The target is a glycosyltransferase family 2 protein from Megasphaera.

Target sequence: MNSIELSVITPAYNAGKTIGCCLDSLLQSVQQAPVESICVDDGSKDDTWDILQSYSKKYDCLRVFHKENGGVGSARSLGLSQANGNYVA

Starting minibinder sequence: SEEIIEFYRRAFSGDKIRKMFIALFRDENGDLYLISAFAEEGEIVVTRNPSEEDLERLFREMERRLSRATFRGMREFYRRQYEAYLEYLRNQ

Backbone model:
Amino acid sequence: MNSIELSVITPAYNAGKTIGCCLDSLLQSVQQAPVESICVDDGSKDDTWDILQSYSKKYDCLRVFHKENGGVGSARSLGLSQANGNYVA
Amino acid sequence: SEEIIEFYRRAFSGDKIRKMFIALFRDENGDLYLISAFAEEGEIVVTRNPSEEDLERLFREMERRLSRATFRGMREFYRRQYEAYLEYLRNQ
């Protein structure tokens, strides 16, 4: 597969009202670049995970993960463990 | 924000991000943090409430290191994040 230059990691918790706008902004900017976007749902109680799953079906460059709530640091750590980019943001 | 900064310090020592690391985030107090690390520099740089000039310096470093498509995409994304932060400040 092609080399991924950058992995952008986004933790999410109860972000149903804002995560779509955030992803639209990022994905529009990097969809044509060798960038992967990684979102980690940290056990949200709202529709955050449902929204993430919908976005991942629309954008090949977006990978989404779901875990039990453990705090923003744990979500970032999971995202980092999954990153394939030479660089991380 | 000290815990988040320590997370990035540990992440920078990891094998996966030795060449470049950039984060722009707002903490619970509304402060914006710009965190950058480039392998040849040796240490992370943390800037609280960065100025336009701080952001421009970051963009020059990104341009030197990233492909044109990646640089332009991330610059556009970070500009929007910075503009949102400026709007937040105006509305306090």

All structures and outcomes described here are computed rather than measured, and real binding may differ.

## Variant 1: A11E and L66N

Ala11, in binder helix 1, grazes target Leu80, while loop residue Leu66 rests against target Glu5 and Tyr87. The A11E/L66N variant is predicted to bind far less tightly than the starting design and is discarded. It has no reliably placed complex. Losing nonpolar contact may be responsible, but the substitutions cannot be judged separately.

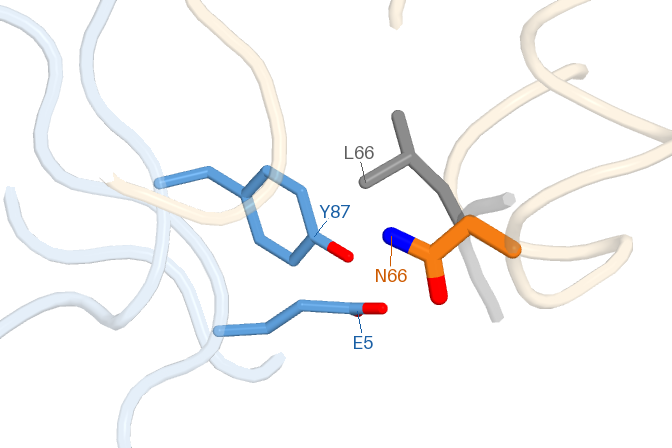
L66N overlaid on the earlier pose near target Glu5 and Tyr87, with the old side chain gray, the new one orange and target residues blue. Each close-up shows one of several predicted models, with close polar atoms joined by dashes; some don't hold up in repeat predictions, and the text doesn't count them.

## Variant 2: F7T and Y8A

In binder helix 1, Phe7 lies against target Arg76 and Ser77, and Tyr8 contacts and hydrogen-bonds to the same arginine. Calculations indicate that F7T/Y8A favors complex formation, making this the best design so far. Thr7 only brushes target Arg76 and Leu80, and Ala8 makes no lasting contact. However, binder Glu3 now reaches target Val72 and Gly73, and binder Ile4 meets target Arg76. Smaller side chains may let the helix settle more favorably, although neither substitution is tested alone.

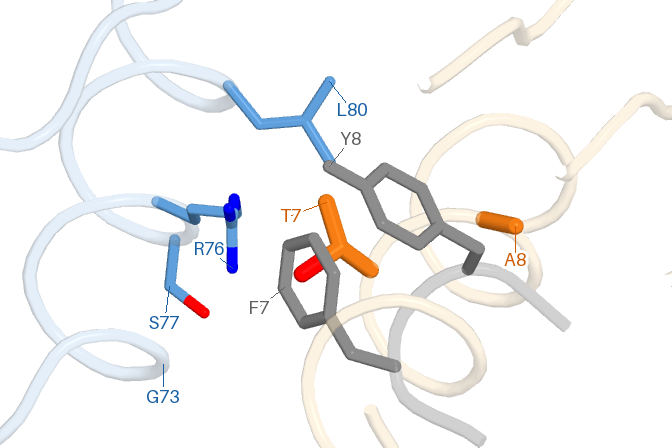
F7T and Y8A with target Gly73, Arg76, Ser77 and Leu80.

## Variant 3: I4P

Ile4, early in binder helix 1, touches target Arg76. The I4P variant's predicted affinity is higher than that of the best design so far, so Pro4 is carried forward with Thr7 and Ala8. Proline makes no persistent target contact, and packing against target Asn86 passes from binder Arg18 to Lys19. Proline is often tolerated in a helix's first turn, but the contacts do not clearly explain the gain.

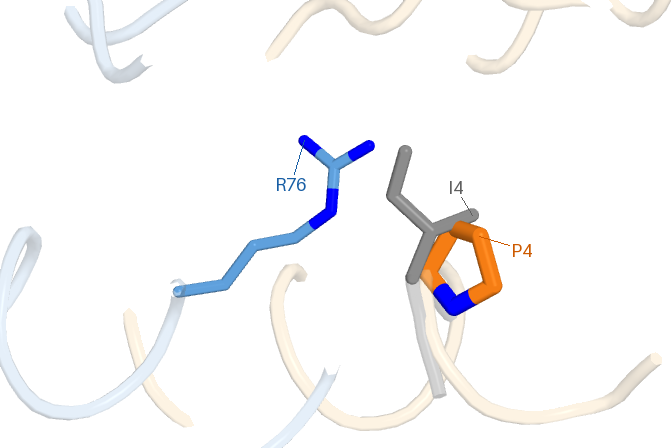
I4P with target Arg76.

## Variant 4: R18E

Binder loop residue Arg18 hydrogen-bonds to the target backbone at Leu80, Ala83 and Gly85 and lies against Ala83 and Val88. For predicted binding, R18E is strongly detrimental and is not kept. Glu18 merely skims target Asn86, and binder Lys19 loses its backbone bond there, although binder Lys16 gains bonds to the target backbone. Glutamate cannot donate hydrogen bonds to backbone carbonyls, which probably explains the loss.

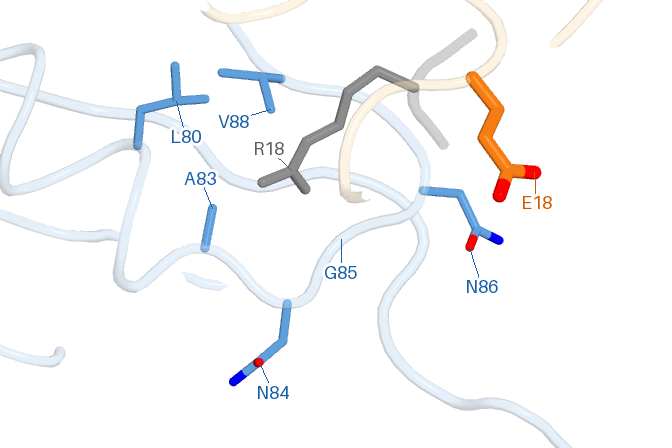
R18E with target Leu80, Ala83 to Asn86, and Val88.

## Variant 5: T70N

Thr70, in binder helix 3, hydrogen-bonds to target Glu5 and nestles against Glu5, Leu6 and Val35. The modelled T70N variant binds far less tightly than the best design so far. Asn70 holds no stable contact, and the binder shifts, gaining contacts elsewhere but losing the salt bridge from its Glu3 to target Arg76. Threonine's combination of hydroxyl and methyl groups likely suits this partly polar, partly hydrophobic patch.

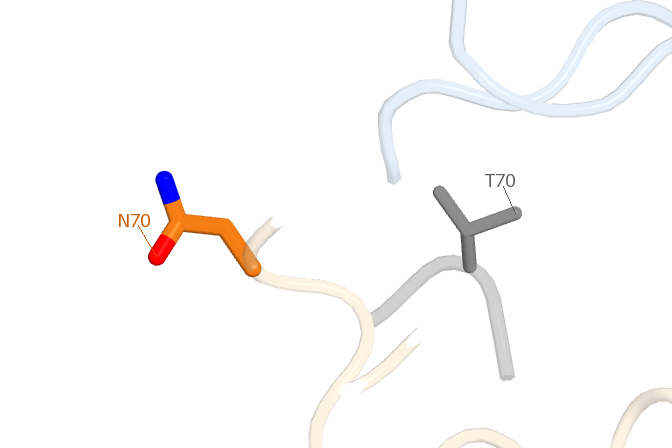
T70N, with the earlier binder overlaid on the new pose.

## Variant 6: R18E and R65Q

Binder Arg18 engages the target backbone around Ala83, while Arg65, in helix 2, touches target Tyr87 and bonds to it through its own backbone. Calculations indicate that R18E/R65Q strongly disfavors complex formation. Gln65 still contacts and hydrogen-bonds to the tyrosine, but Glu18 again loses the arginine's bonds. Given its effect alone, R18E could account for the result.

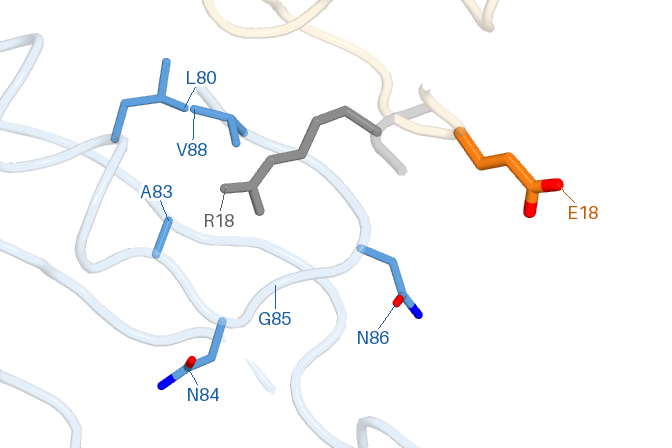
R18E in the double variant, with target Leu80, Ala83 to Asn86, and Val88.

## Variant 7: I17G

Binder loop residue Ile17 makes only glancing contact with target Asn86. The I17G variant's computed affinity is about the same as that of the best design so far, and isoleucine stays. Gly17 has no sustained contact, suggesting that this side chain contributes little to the interface.

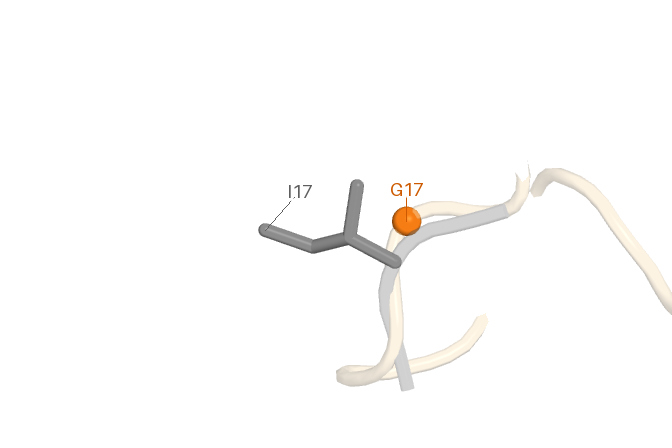
The I17G substitution in the binder.

## Variant 8: K19E and I22L

Binder loop residue Lys19 shares a backbone hydrogen bond with target Asn86 and lies along Asn86 and Tyr87. Ile22, in binder strand 1, pairs with the backbone of target Val88. For predicted binding, K19E/I22L is highly detrimental. Both backbone bonds survive, Glu19 hydrogen-bonds to target Tyr87, and Leu22 reaches target Ala89, but packing against Asn86 disappears. That loss or the charge reversal may matter, though I22L could also contribute.

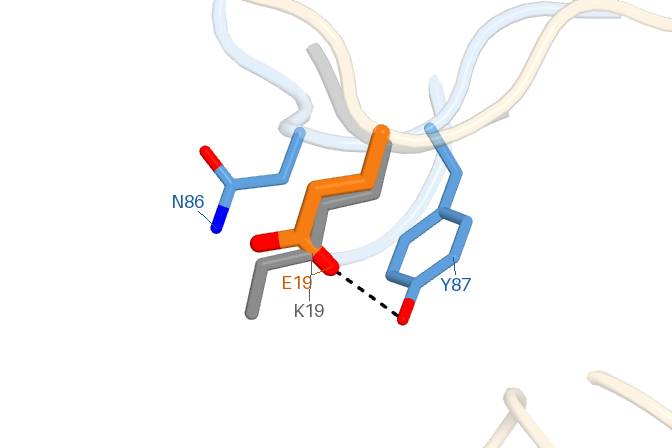
K19E with target Asn86 and Tyr87.

## Variant 9: R18K and F77G

Binder Arg18 bonds to the target backbone, and Phe77, in helix 3, covers target Ser25 and Leu26. The R18K/F77G variant is expected to bind about as tightly as the best design so far and is not adopted. Lys18 retains bonds to target Ala83 and Gly85, suggesting that another positively charged donor can serve here. Gly77 only grazes target Leu26 and Ser29, and binder Met74 loses target Val8 and Val30. New bonds from the binder backbone to target Arg76 and Ser29 may compensate.

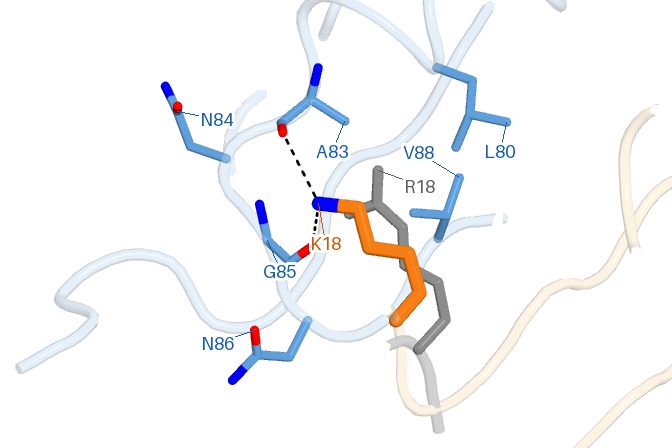
R18K with target Leu80, Ala83 to Asn86, and Val88.

## Variant 10: K19R

Binder Lys19 rests along target Asn86 and Tyr87. Calculations indicate that K19R strongly disfavors complex formation. Arg19 keeps the backbone bond and the tyrosine contact but no longer packs against Asn86. Positive charge alone therefore seems insufficient, and lysine's slimmer shape may matter.

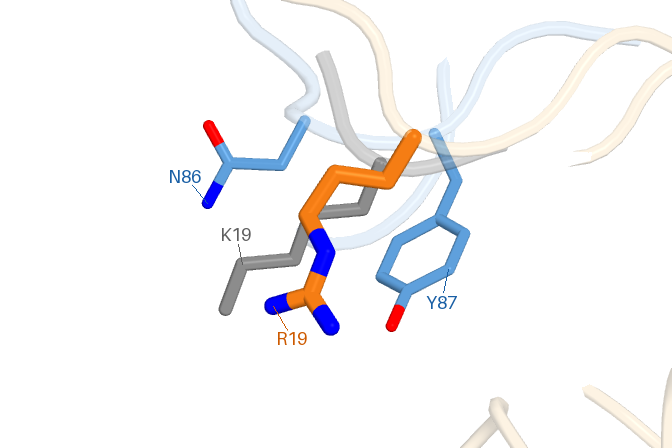
K19R with target Asn86 and Tyr87.

## Variant 11: M20F

Met20, in binder strand 1, contacts target Tyr87 and pairs with the backbone of target Val88. The M20F variant's predicted affinity is far lower than that of the best design so far. Phe20 still touches the tyrosine but lacks the backbone bond, and binder Lys19, Arg65 and Met74 also lose contacts. A rigid ring may fit less well than flexible methionine.

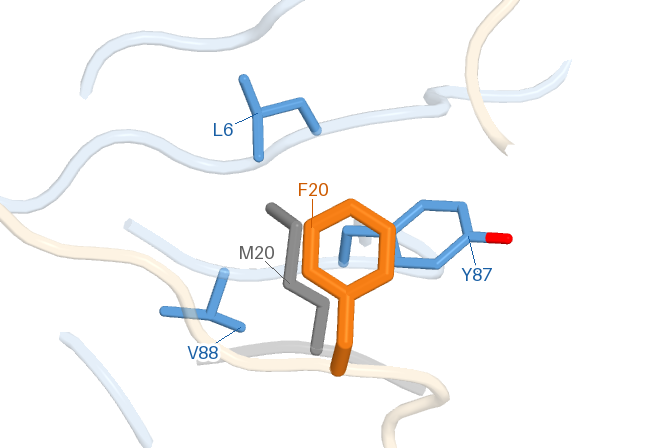
M20F with target Leu6, Tyr87 and Val88.

## Variant 12: M20K

Binder Met20 places a nonpolar side chain against target Tyr87. For modelled binding, M20K is severely detrimental. Lys20 maintains that contact, but backbone pairing with target Val88 is lost, as is that between binder Lys19 and target Asn86. Flexibility is apparently not enough, and a charge may be costly in this hydrophobic setting.

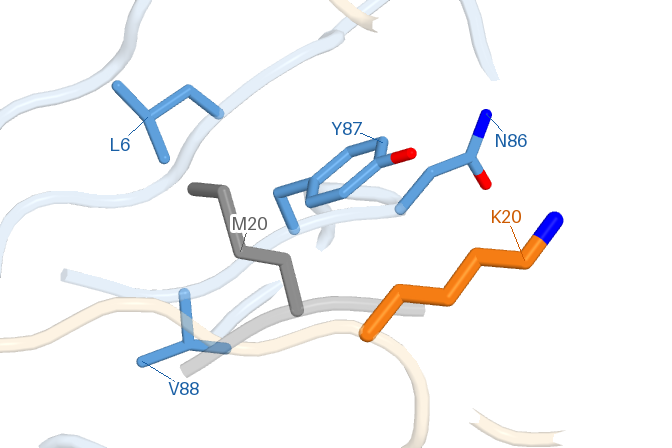
M20K with target Leu6, Asn86, Tyr87 and Val88.

## Variant 13: K19E and M20F

Binder Lys19 and Met20 both touch target Tyr87 and pair with the target backbone at Asn86 and Val88, respectively. The K19E/M20F variant is predicted to bind much less tightly than the best design so far. Both backbone bonds persist and Phe20 reaches target Leu6, while Glu19 lacks packing against Asn86. Intact pairing thus seems unable to offset altered side chains, though their individual roles here are unresolved.

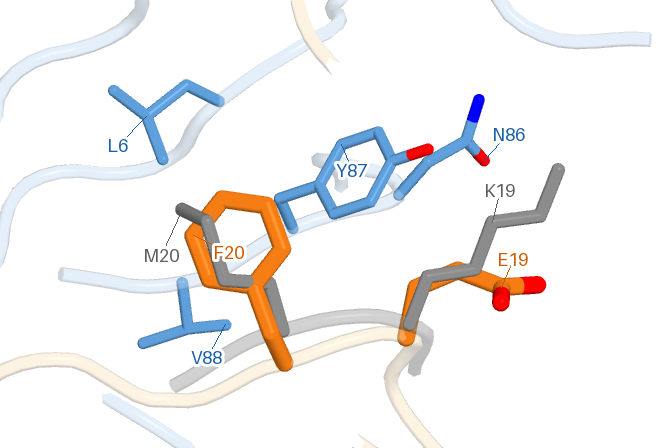
K19E and M20F with target Leu6, Asn86, Tyr87 and Val88.

## Variant 14: F21W

Phe21, in binder strand 1, sits against target Val88. Calculations indicate that F21W greatly disfavors complex formation. Trp21 preserves this contact, and binder Lys16 gains a bond to the backbone of target Ala83. The larger ring may be hard to accommodate, but the contacts leave the result unexplained.

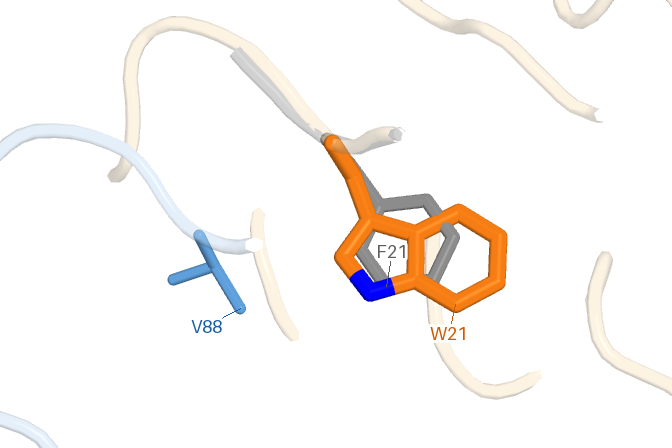
F21W with target Val88.

## Variant 15: K19F

Binder Lys19 contacts target Asn86 and Tyr87 and pairs with the former's backbone. The K19F variant's expected affinity is far below that of the best design so far. Phe19 retains only the tyrosine contact, and binder Arg18 and Arg65 lose bonds to target Leu80 and Tyr87, respectively. Every replacement tried for Lys19 gives up packing against Asn86, suggesting that this fit matters.

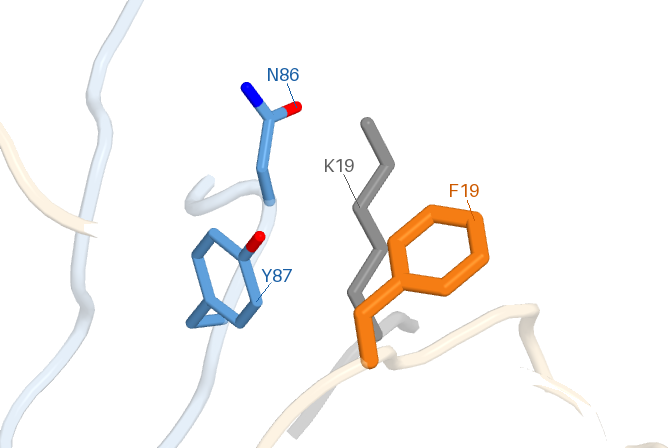
K19F with target Asn86 and Tyr87.

## Variant 16: K16V

Binder loop residue Lys16 lies against target Asn84 and Gly85, hydrogen-bonding to Asn86 and the backbone of Asn84. For predicted binding, K16V is strongly detrimental. Val16 makes no consistent contact, and binder Ala11 and Arg18 lose interactions with target Leu80. Valine probably lacks the reach and the donor group needed to engage this target loop.

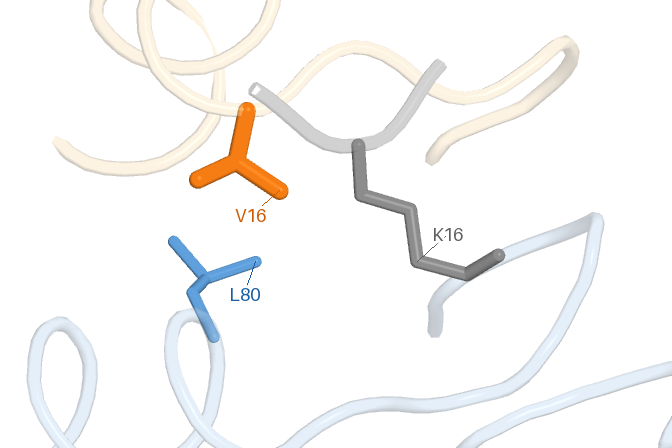
K16V with target Leu80, with the earlier binder overlaid on the new pose.

## Variant 17: F21A and F77Y

Binder Phe21 contacts target Val88, and binder Phe77 contacts target Ser25 and Leu26. The modelled F21A/F77Y variant binds far less tightly than the best design so far. Ala21 scarcely reaches the valine, and Tyr77 retains only the leucine contact. Reduced packing is a plausible cause, but neither substitution is isolated.

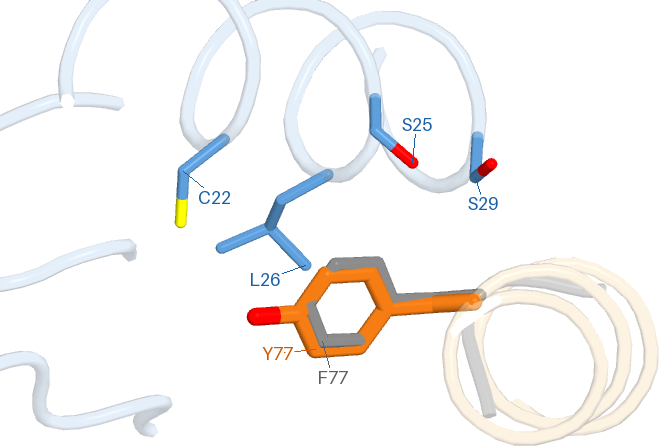
F77Y with target Cys22, Ser25, Leu26 and Ser29.

## Final design and target preferences

The best design overall is variant 3, which carries I4P, F7T and Y8A and is predicted to bind far better than the starting design.

Final sequence: SEEPIETARRAFSGDKIRKMFIALFRDENGDLYLISAFAEEGEIVVTRNPSEEDLERLFREMERRLSRATFRGMREFYRRQYEAYLEYLRNQ

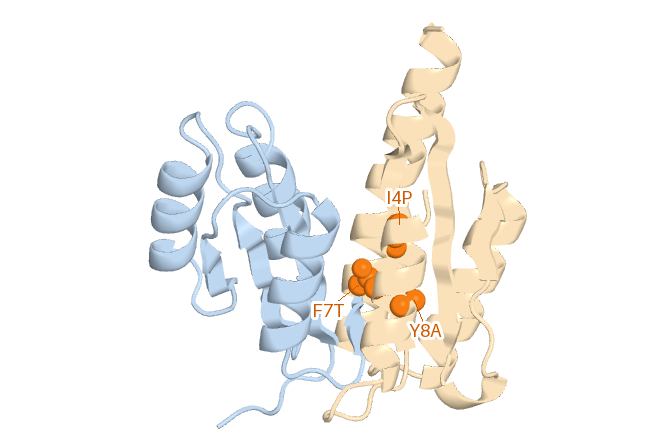
The final complex, with the target pale blue, the binder pale orange and side chains that differ from the start as orange spheres.

The predictions favor a binder loop and strand that follow target Ala83 to Val88, pairing with the backbone at Asn86 and Val88. On the binder, they favor long, positively charged hydrogen-bond donors at positions 16 and 18, lysine at 19, flexible nonpolar methionine at 20 and phenylalanine at 21. Position 17 appears permissive.

Elsewhere, binder Thr70 suits the patch formed by target Glu5, Leu6 and Val35, flanked by nonpolar binder residues Leu66 and Met74. In helix 1, the predictions favor Pro4 and the small Thr7/Ala8 pair, with Glu3 forming a salt bridge to target Arg76.

They disfavor glutamate at binder position 18, valine at 16, asparagine at 70 and lysine or phenylalanine at 20. Even conservative substitutions such as K19R and F21W carry large predicted penalties.